# Fitting a nanobody to a strand edge and an alanine-rich helix

How do you grip a surface that offers mostly backbone and methyl groups? This site on a bacterial GNAT family N-acetyltransferase has a strand edge running beside an alanine-rich helix, with charged residues around the rim. A binder has to reconcile backbone hydrogen bonding, shallow nonpolar packing and electrostatics.

Target sequence: MAAIEIHPATPERWSDLERLFGPNGANSGCWCMWWRLTRSEWSAARGAGARAMLKRLVKRGAPPPGLLAYVAGDCVGWCALAPRVDYPVLDRSRNLAPVDDAPVWSLTCFFVKRGWRRKGVTAALIAGAIAAAREAGAPMLEAYPWDPHGAKSSGTVFTGLASTFERLGFREVARRAPQRPILRLRL

Starting nanobody (VHH): QVQLQESGGGLVQPGGSLRLSCAASGRTFSAPAWSWFRQAPGKEREFVAVAEDSKGPKFYADSVQGRFTVSRDDAKNTVYLQMNSLKPEDTAVYYCAILTRIEKGSYVFYWGQGTQVTVSA

Predicted starting complex, target first:
């Protein structure tokens, strides 16, 4: 039985993350920068620009911009985890604007290596994110998953499925877009 | 090396009950989070229940709320899932899982081997 190790994306782990995202930068050159950039900035930076921005965040060290999952020494997964204030695009979104003034940490993006999907890596990453946020003293986690409501699963599930988050006590606190609930877990 | 071994699966009629066990070997964990998941053929592995630390809250998927109960015996390093009022849609391989800390900011997550539960008339 393979263990899944969960580690913060520290400077010395940048090459693992870079290799994980590969030449496609996870999905179409995103490098998980979607929630940190306006649409105009995203269009200009996608690819090499987004890679450089993520590299800078990782190399700054603290707080790490996310977590990496490893099996037998191979980096096979990623999730973005940071205080909500690091994602200013969320505050400008009509559908994802703040629910209240509570300080939260956000889980915004997942990537799992092809071949490792449907093998519990995302569940391990969420469990690790809960533990890491607790250890960092965060009072609450927030997530913006896709909820298909009986529709087929979507190719935009990089934010995770709502059912995946509900497993560990995440509860819906708002739903301004029918398929994009805001979920929270008090820590 | 930690190993998780589920037991107690089997064939049961609708409306019946089963109790699953999952024992951890290799070492004792301080305040681990114990979870149950299940996976039906062709579907994603889905959450069933979690018992965080010994004093922490327990959480359940909506589909099993009120029918399933998770409990833990820390002295035996074991977690249980009591499944009542079973339905055909509960048919799946059931997995336990543990998350434990290895150092500040780093954790290890273990999956069990799985045990088959089949609910059929």
């Amino acid at each position: 039985m393979a263990a899944i190790e969960i580690h913060p994306a520290t400077p010395e782990r940048w090459s693992d993350l870079e290799r994980l995202f590969g030449p496609n930068g996870a999905n179409s050159g995103c490098w998980c920068m979607w929630w940190r950039l306006t649409r105009s900035e995203w269009s200009a930076a996608r690819g090499a620009g987004a890679r450089a921005m993520l590299k800078r965040l990782v190399k700054r060290g603290a707080p790490p911009p996310g977590l990496l999952a490893y099996v037998a020494g191979d980096c096979v997964g990623w999730c973005a985890l940071a205080p909500r204030v690091d994602y200013p695009v969320l505050d400008r979104s009509r559908n994802l604007a703040p629910v209240d003034d509570a300080p939260v940490w956000s889980l915004t993006c997942f990537f799992v290596k092809r071949g490792w999907r449907r093998k519990g890596v995302t569940a391990a990453l969420i469990a690790g994110a809960i533990a890491a946020a607790r250890e960092a003293g965060a009072p609450m986690l927030e997530a913006y998953p896709w909820d298909p409501h009986g529709a087929k699963s979507s190719g935009t599930v990089f934010t995770g499925l709502a059912s995946t988050f509900e497993r560990l006590g995440f509860r819906e606190v708002a739903r301004r877009a029918p398929q994009r609930p805001i979920l929270r877990l008090r820590l | 090396q930690v190993q998780l071994q589920e037991s107690g699966g089997g064939l049961v009629q609708p409306g019946g009950s089963l109790r699953l066990s999952c024992a951890a070997s290799g070492r004792t964990f301080s305040a681990p989070a114990w979870s149950w998941f299940r996976q039906a053929p062709g579907k994603e592995r889905e959450f069933v229940a979690v018992a965080e630390d010994s004093k922490g809250p327990k959480f359940y998927a909506d589909s099993v709320q009120g029918r399933f109960t998770v409990s833990r015996d820390d002295a035996k390093n074991t977690v249980y899932l009591q499944m009542n009022s079973l339905k055909p849609e509960d048919t799946a391989v059931y997995y336990c899982a543990i998350l434990t800390r290895i150092e500040k900011g780093s954790y290890v997550f273990y999956w069990g081997q799985g045990t088959q539960v089949t609910v059929s008339a």

Numbering is sequential along each chain and follows no antibody scheme. All structures and binding effects here are computed, not measured, and reflect how a structure prediction model judges the interface. Each trial mutates the best design so far, called the baseline, and is compared with it.

## The loops facing the target helix

The first trial, R101L, lowers predicted affinity. Arg101 in the binder's CDR3 rests against target Glu135 and forms a salt bridge with it, whereas leucine hardly reaches that residue. Losing the charge pair is the likely cost, and a new contact between binder Ile102 and target Glu5 does not make up for it.

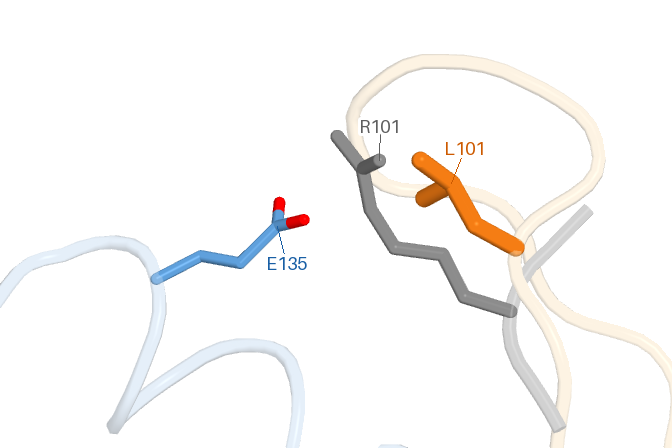
R101L beside target Glu135, with the old side chain in gray, the new one in orange and the target in blue. In every panel, a dashed line is a polar contact in that particular model; the text counts only contacts that most of the models share.

A33Q, in CDR1, is favored by the calculation and becomes the baseline. Neither alanine nor glutamine touches the target consistently in this comparison, so the contacts do not explain the gain.

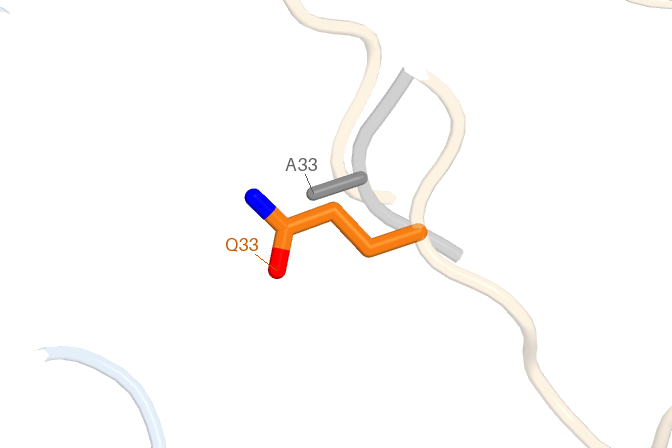
A33Q, with no target residue near enough to be drawn.

L99P+Y107T gives a far poorer predicted binder. In the baseline's CDR3, Leu99 lies against target Ala127. Binder Tyr107 pairs its backbone with target Ile6, covers Ala131 and Ala132, and hydrogen-bonds to Glu135 and the Ala131 backbone, tying the strand to the helix. The double mutant cannot be placed reliably on the target. Threonine's short reach and proline's backbone restriction are both plausible causes, and this trial cannot separate them.

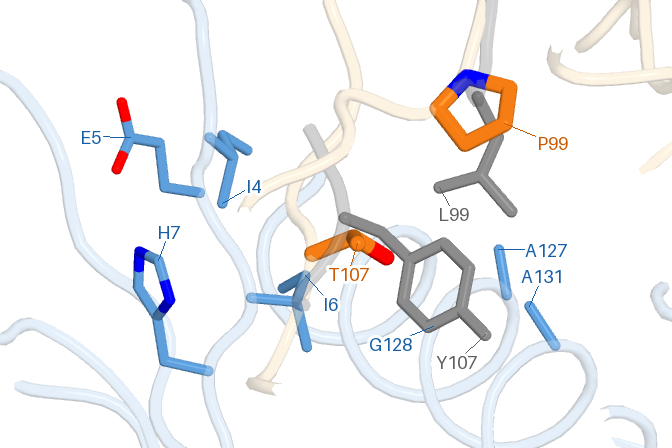
L99P+Y107T laid onto the earlier design's pose, with target Ile4 through His7, Ala127, Gly128 and Ala131.

## CDR3 along the strand edge

With F109W, predicted affinity is much lower. Binder Phe109 makes a backbone hydrogen bond with target Ile4 while its ring sits over Ala124 and Ala127. Tryptophan keeps the bond but packs against Ile4 and Ala127. The pose shifts, and the binder's framework loses contacts from Phe37 to target Leu168 and from Glu46 to target Arg167. The larger ring probably cannot fit without displacing the nanobody.

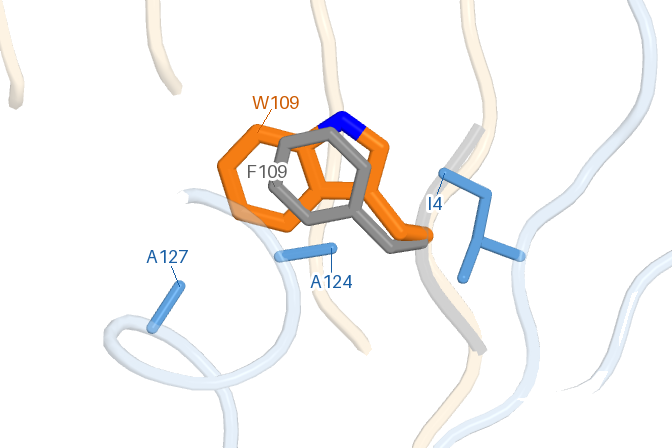
F109W among target Ile4, Ala124 and Ala127.

Y107W+Y110A is strongly disfavored by the calculation. Tryptophan retains the backbone pairing with target Ile6 and still touches Ala131, but the Ala132 contact and tyrosine's hydrogen bonds to the helix disappear. Trimming binder Tyr110 also removes most of its contact with target Ala3. The missing hydroxyl at 107 is a reasonable suspect, though either mutation could contribute.

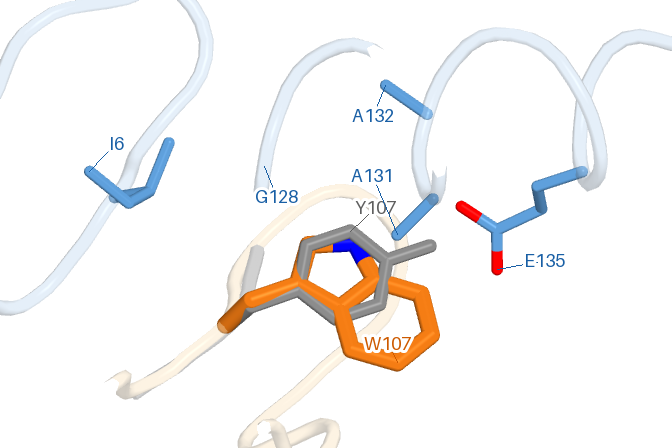
Y107W with target Ile6, Gly128, Ala131, Ala132 and Glu135.

The S106D+F109M variant is predicted to bind far more weakly. Aspartate at binder position 106 preserves serine's hydrogen bond and packing with target His7, while methionine at 109 holds on to target Ile4 and Ala124 but gives up Ala127. Farther away, the backbone bond between binder Phe47 and target Arg167 is lost. A flexible chain may cover the helix less well than a flat ring, but a penalty from the added charge cannot be excluded.

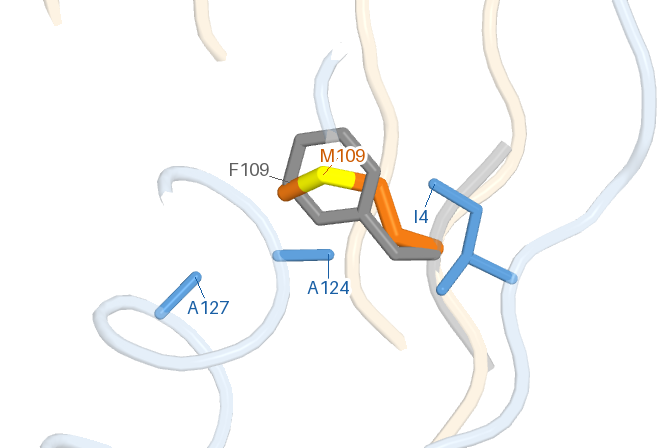
F109M next to target Ile4, Ala124 and Ala127.

G105F+V108T raises predicted affinity, and both mutations are carried forward. Binder Gly105 offers only a backbone hydrogen bond to target Glu135. Phenylalanine keeps it and adds packing against Pro8, Ala132, Glu135 and Ala136, where the end of the helix lies beside the strand. Binder Thr108 only grazes the target, including the Glu5 that valine leans on. The newly covered surface is the likelier source of the gain, although neither mutation is tested alone.

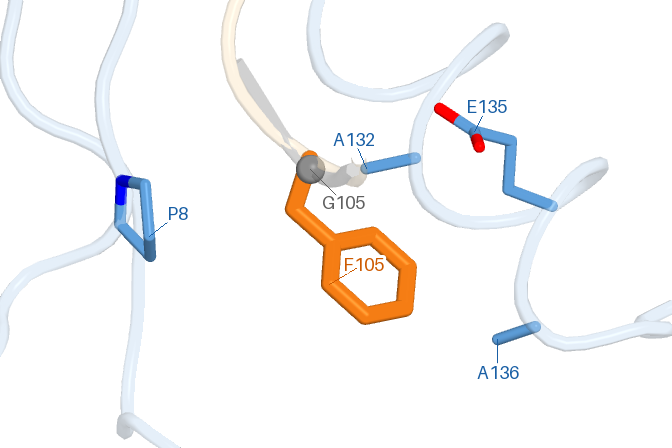
G105F with target Pro8, Ala132, Glu135 and Ala136.

Against this new baseline, F109L is a poorer predicted binder. Like methionine, leucine keeps the backbone bond to target Ile4 and the contact with Ala124 but misses Ala127. Binder Phe37 and Trp111 also lose touch with target Ala123 and Gly120, respectively. Taken together, the substitutions at 109 suggest that hydrophobicity is not enough, and that phenylalanine's size and shape suit this patch.

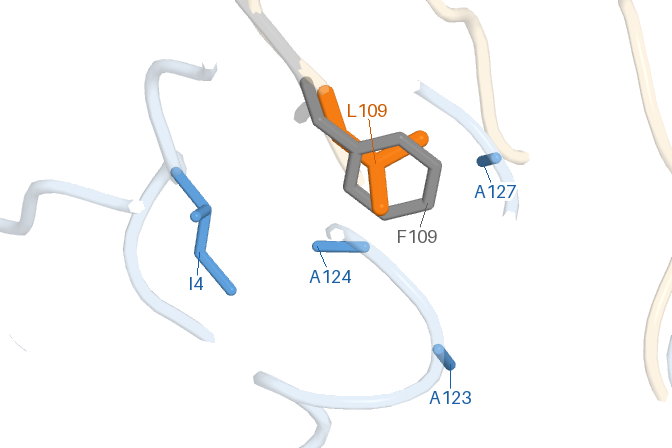
F109L near target Ile4, Ala123, Ala124 and Ala127.

## CDR2 and the flank of the helix

E52Y leaves predicted affinity about the same, so the baseline keeps glutamate. Binder Glu52 forms a salt bridge with target Arg134, and tyrosine trades this for packing against Ile130. The nonpolar contact may roughly repay the lost charge pair.

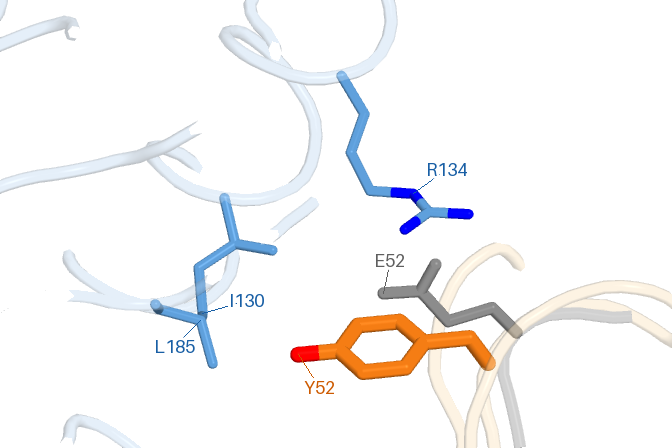
E52Y with target Ile130, Arg134 and Leu185.

The calculation disfavors Q33L+F59R. In the current baseline, binder Gln33 does reach target Ala127, touching it and hydrogen-bonding to its backbone. Leucine keeps only the packing. At binder position 59, where phenylalanine makes little contact, arginine gains a hydrogen bond to the target's Leu168 backbone and lies against Leu185. The lost glutamine bond or the cost of partly burying a charge might outweigh these additions.

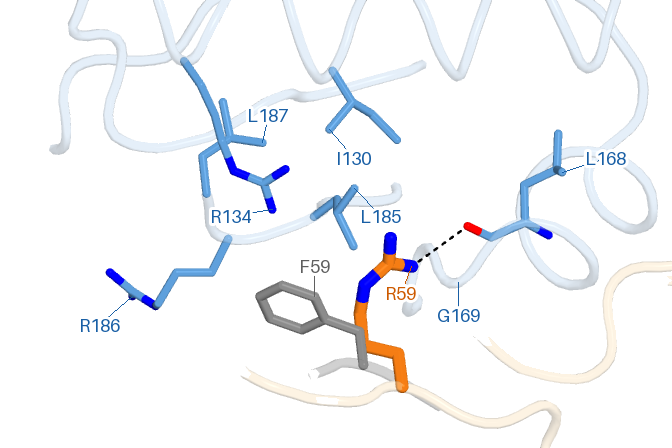
F59R near target Ile130, Arg134, Leu168, Gly169 and Leu185 through Leu187.

## CDR3 around target Glu135

Y107V sharply lowers predicted affinity. Valine still pairs with and touches target Ile6, but it loses tyrosine's packing across Gly128, Ala131 and Ala132, along with the hydrogen bonds to those alanines' backbones and to Glu135. The bond from binder Phe105 to target Glu135 goes too. Because this is a single mutation, it points directly to the tyrosine side chain: strand pairing alone appears insufficient.

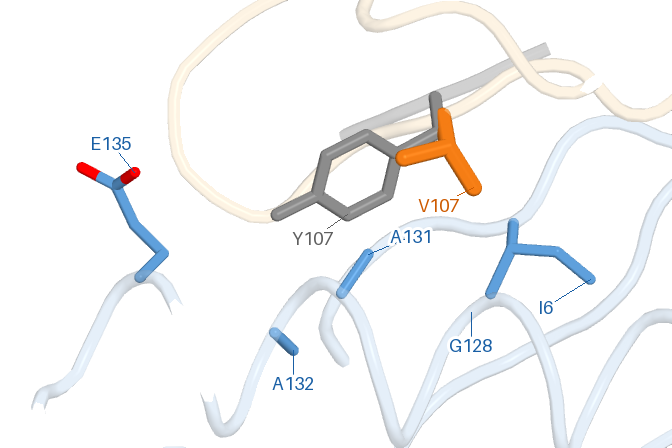
Y107V with target Ile6, Gly128, Ala131, Ala132 and Glu135.

R101H+Y107D is a much poorer predicted binder. Both original side chains engage target Glu135, and without them the model finds no dependable binding arrangement. Histidine is shorter than arginine and mostly neutral, and aspartate would bring a negative charge toward the glutamate, but these explanations rest on chemistry alone.

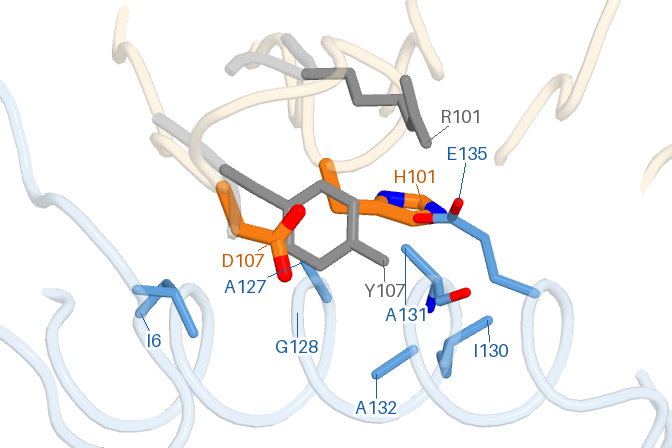
R101H+Y107D laid onto the earlier design's pose, with target Ile6 and helix residues including Ala131, Ala132 and Glu135.

For L99I+Y107I, predicted binding is far weaker. Binder Ile107 keeps the strand pairing and touches target Ile6, Ala127 and Gly128, but falls short of Ala131, Ala132 and Glu135. Binder Ile99 largely loses leucine's contact with target Ala127, and several framework contacts rearrange. The result resembles Y107V, though position 99 may share the blame.

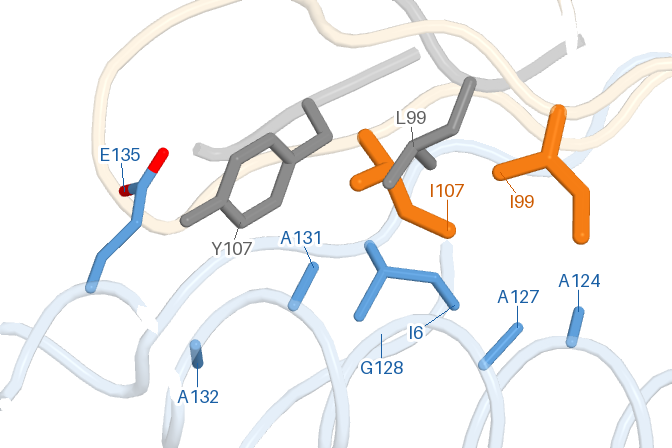
L99I+Y107I with target Ile6 and helix residues including Ala127, Gly128, Ala131 and Glu135.

E103K+F105H is heavily disfavored by the calculation. Binder Glu103 only brushes target Glu135, and lysine finds no lasting partner. Histidine at 105 retains the contacts with target Pro8 and Glu135 but loses Ala132 and Ala136. A polar ring probably suits those methyl groups less well, although the charge reversal at 103 could also affect the loop.

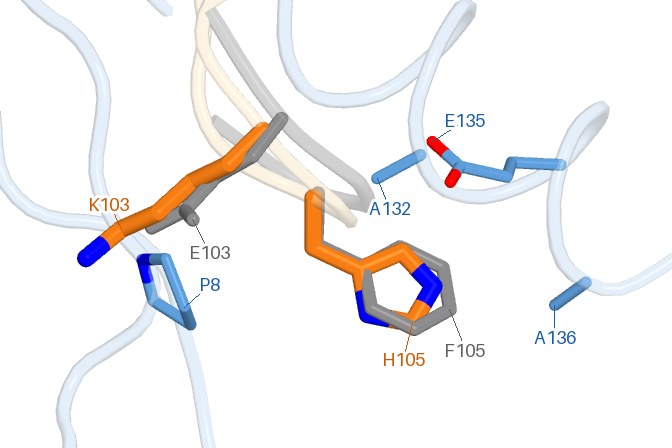
E103K+F105H with target Pro8, Ala132, Glu135 and Ala136.

## CDR2 and the target's C-terminus

S54A+P57R is predicted to bind more tightly, and both mutations are kept. Neither original residue contacts the target consistently, nor does the new Ala54. Binder Arg57 hydrogen-bonds to the backbone of Leu187, the last residue of the target chain, while sitting near the similarly positive target Arg134. The new bond may outweigh that repulsion, or removing proline or serine may help the loop settle.

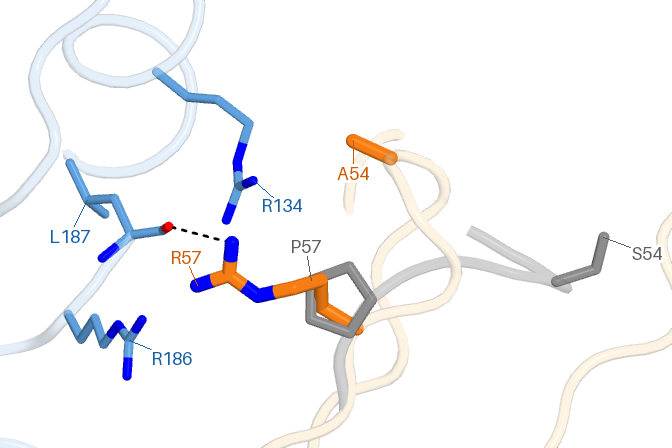
S54A+P57R near target Arg134, Arg186 and Leu187.

## The interface as a whole

The best design carries A33Q+S54A+P57R+G105F+V108T. It is a far better predicted binder than the starting nanobody, and its interface is modelled with confidence.

Final sequence: QVQLQESGGGLVQPGGSLRLSCAASGRTFSAPQWSWFRQAPGKEREFVAVAEDAKGRKFYADSVQGRFTVSRDDAKNTVYLQMNSLKPEDTAVYYCAILTRIEKFSYTFYWGQGTQVTVSA

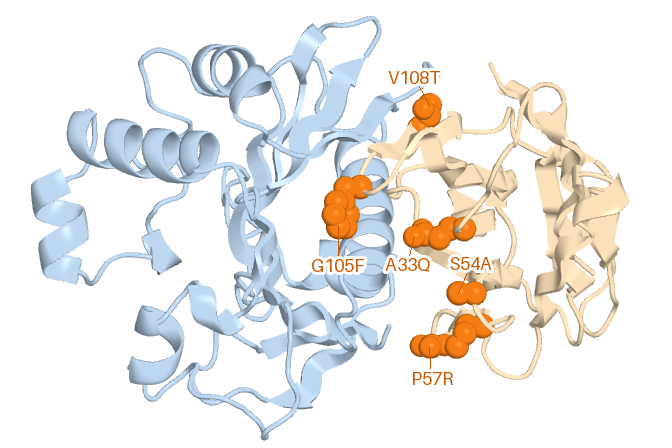
The final complex, with the target in pale blue, the binder in pale orange and the side chains that differ from the start as orange spheres.

The predictions favor a CDR3 that pairs its backbone with target Ile4 and Ile6 while laying aromatic rings across the helix. That means tyrosine at binder position 107, for both packing and hydrogen bonds, and phenylalanine at 109, spanning target Ala124 and Ala127. They also favor arginine at 101, opposite target Glu135, and glutamine at 33. A nonpolar ring at 105 and arginine at 57 belong to favored designs, with the caveat that each arrives alongside another mutation.

Around this core, the binder's framework residues Phe37, Phe47 and Trp111 supply packing, while Glu44 and Asp62 pair with target Arg118 and Arg171, though none is tested by mutation. Binder position 52 accepts either glutamate or tyrosine. The calculations argue against replacing Tyr107, putting a bulkier ring or a nonaromatic chain at 109, removing the positive charge at 101 and, more tentatively, making 105 polar.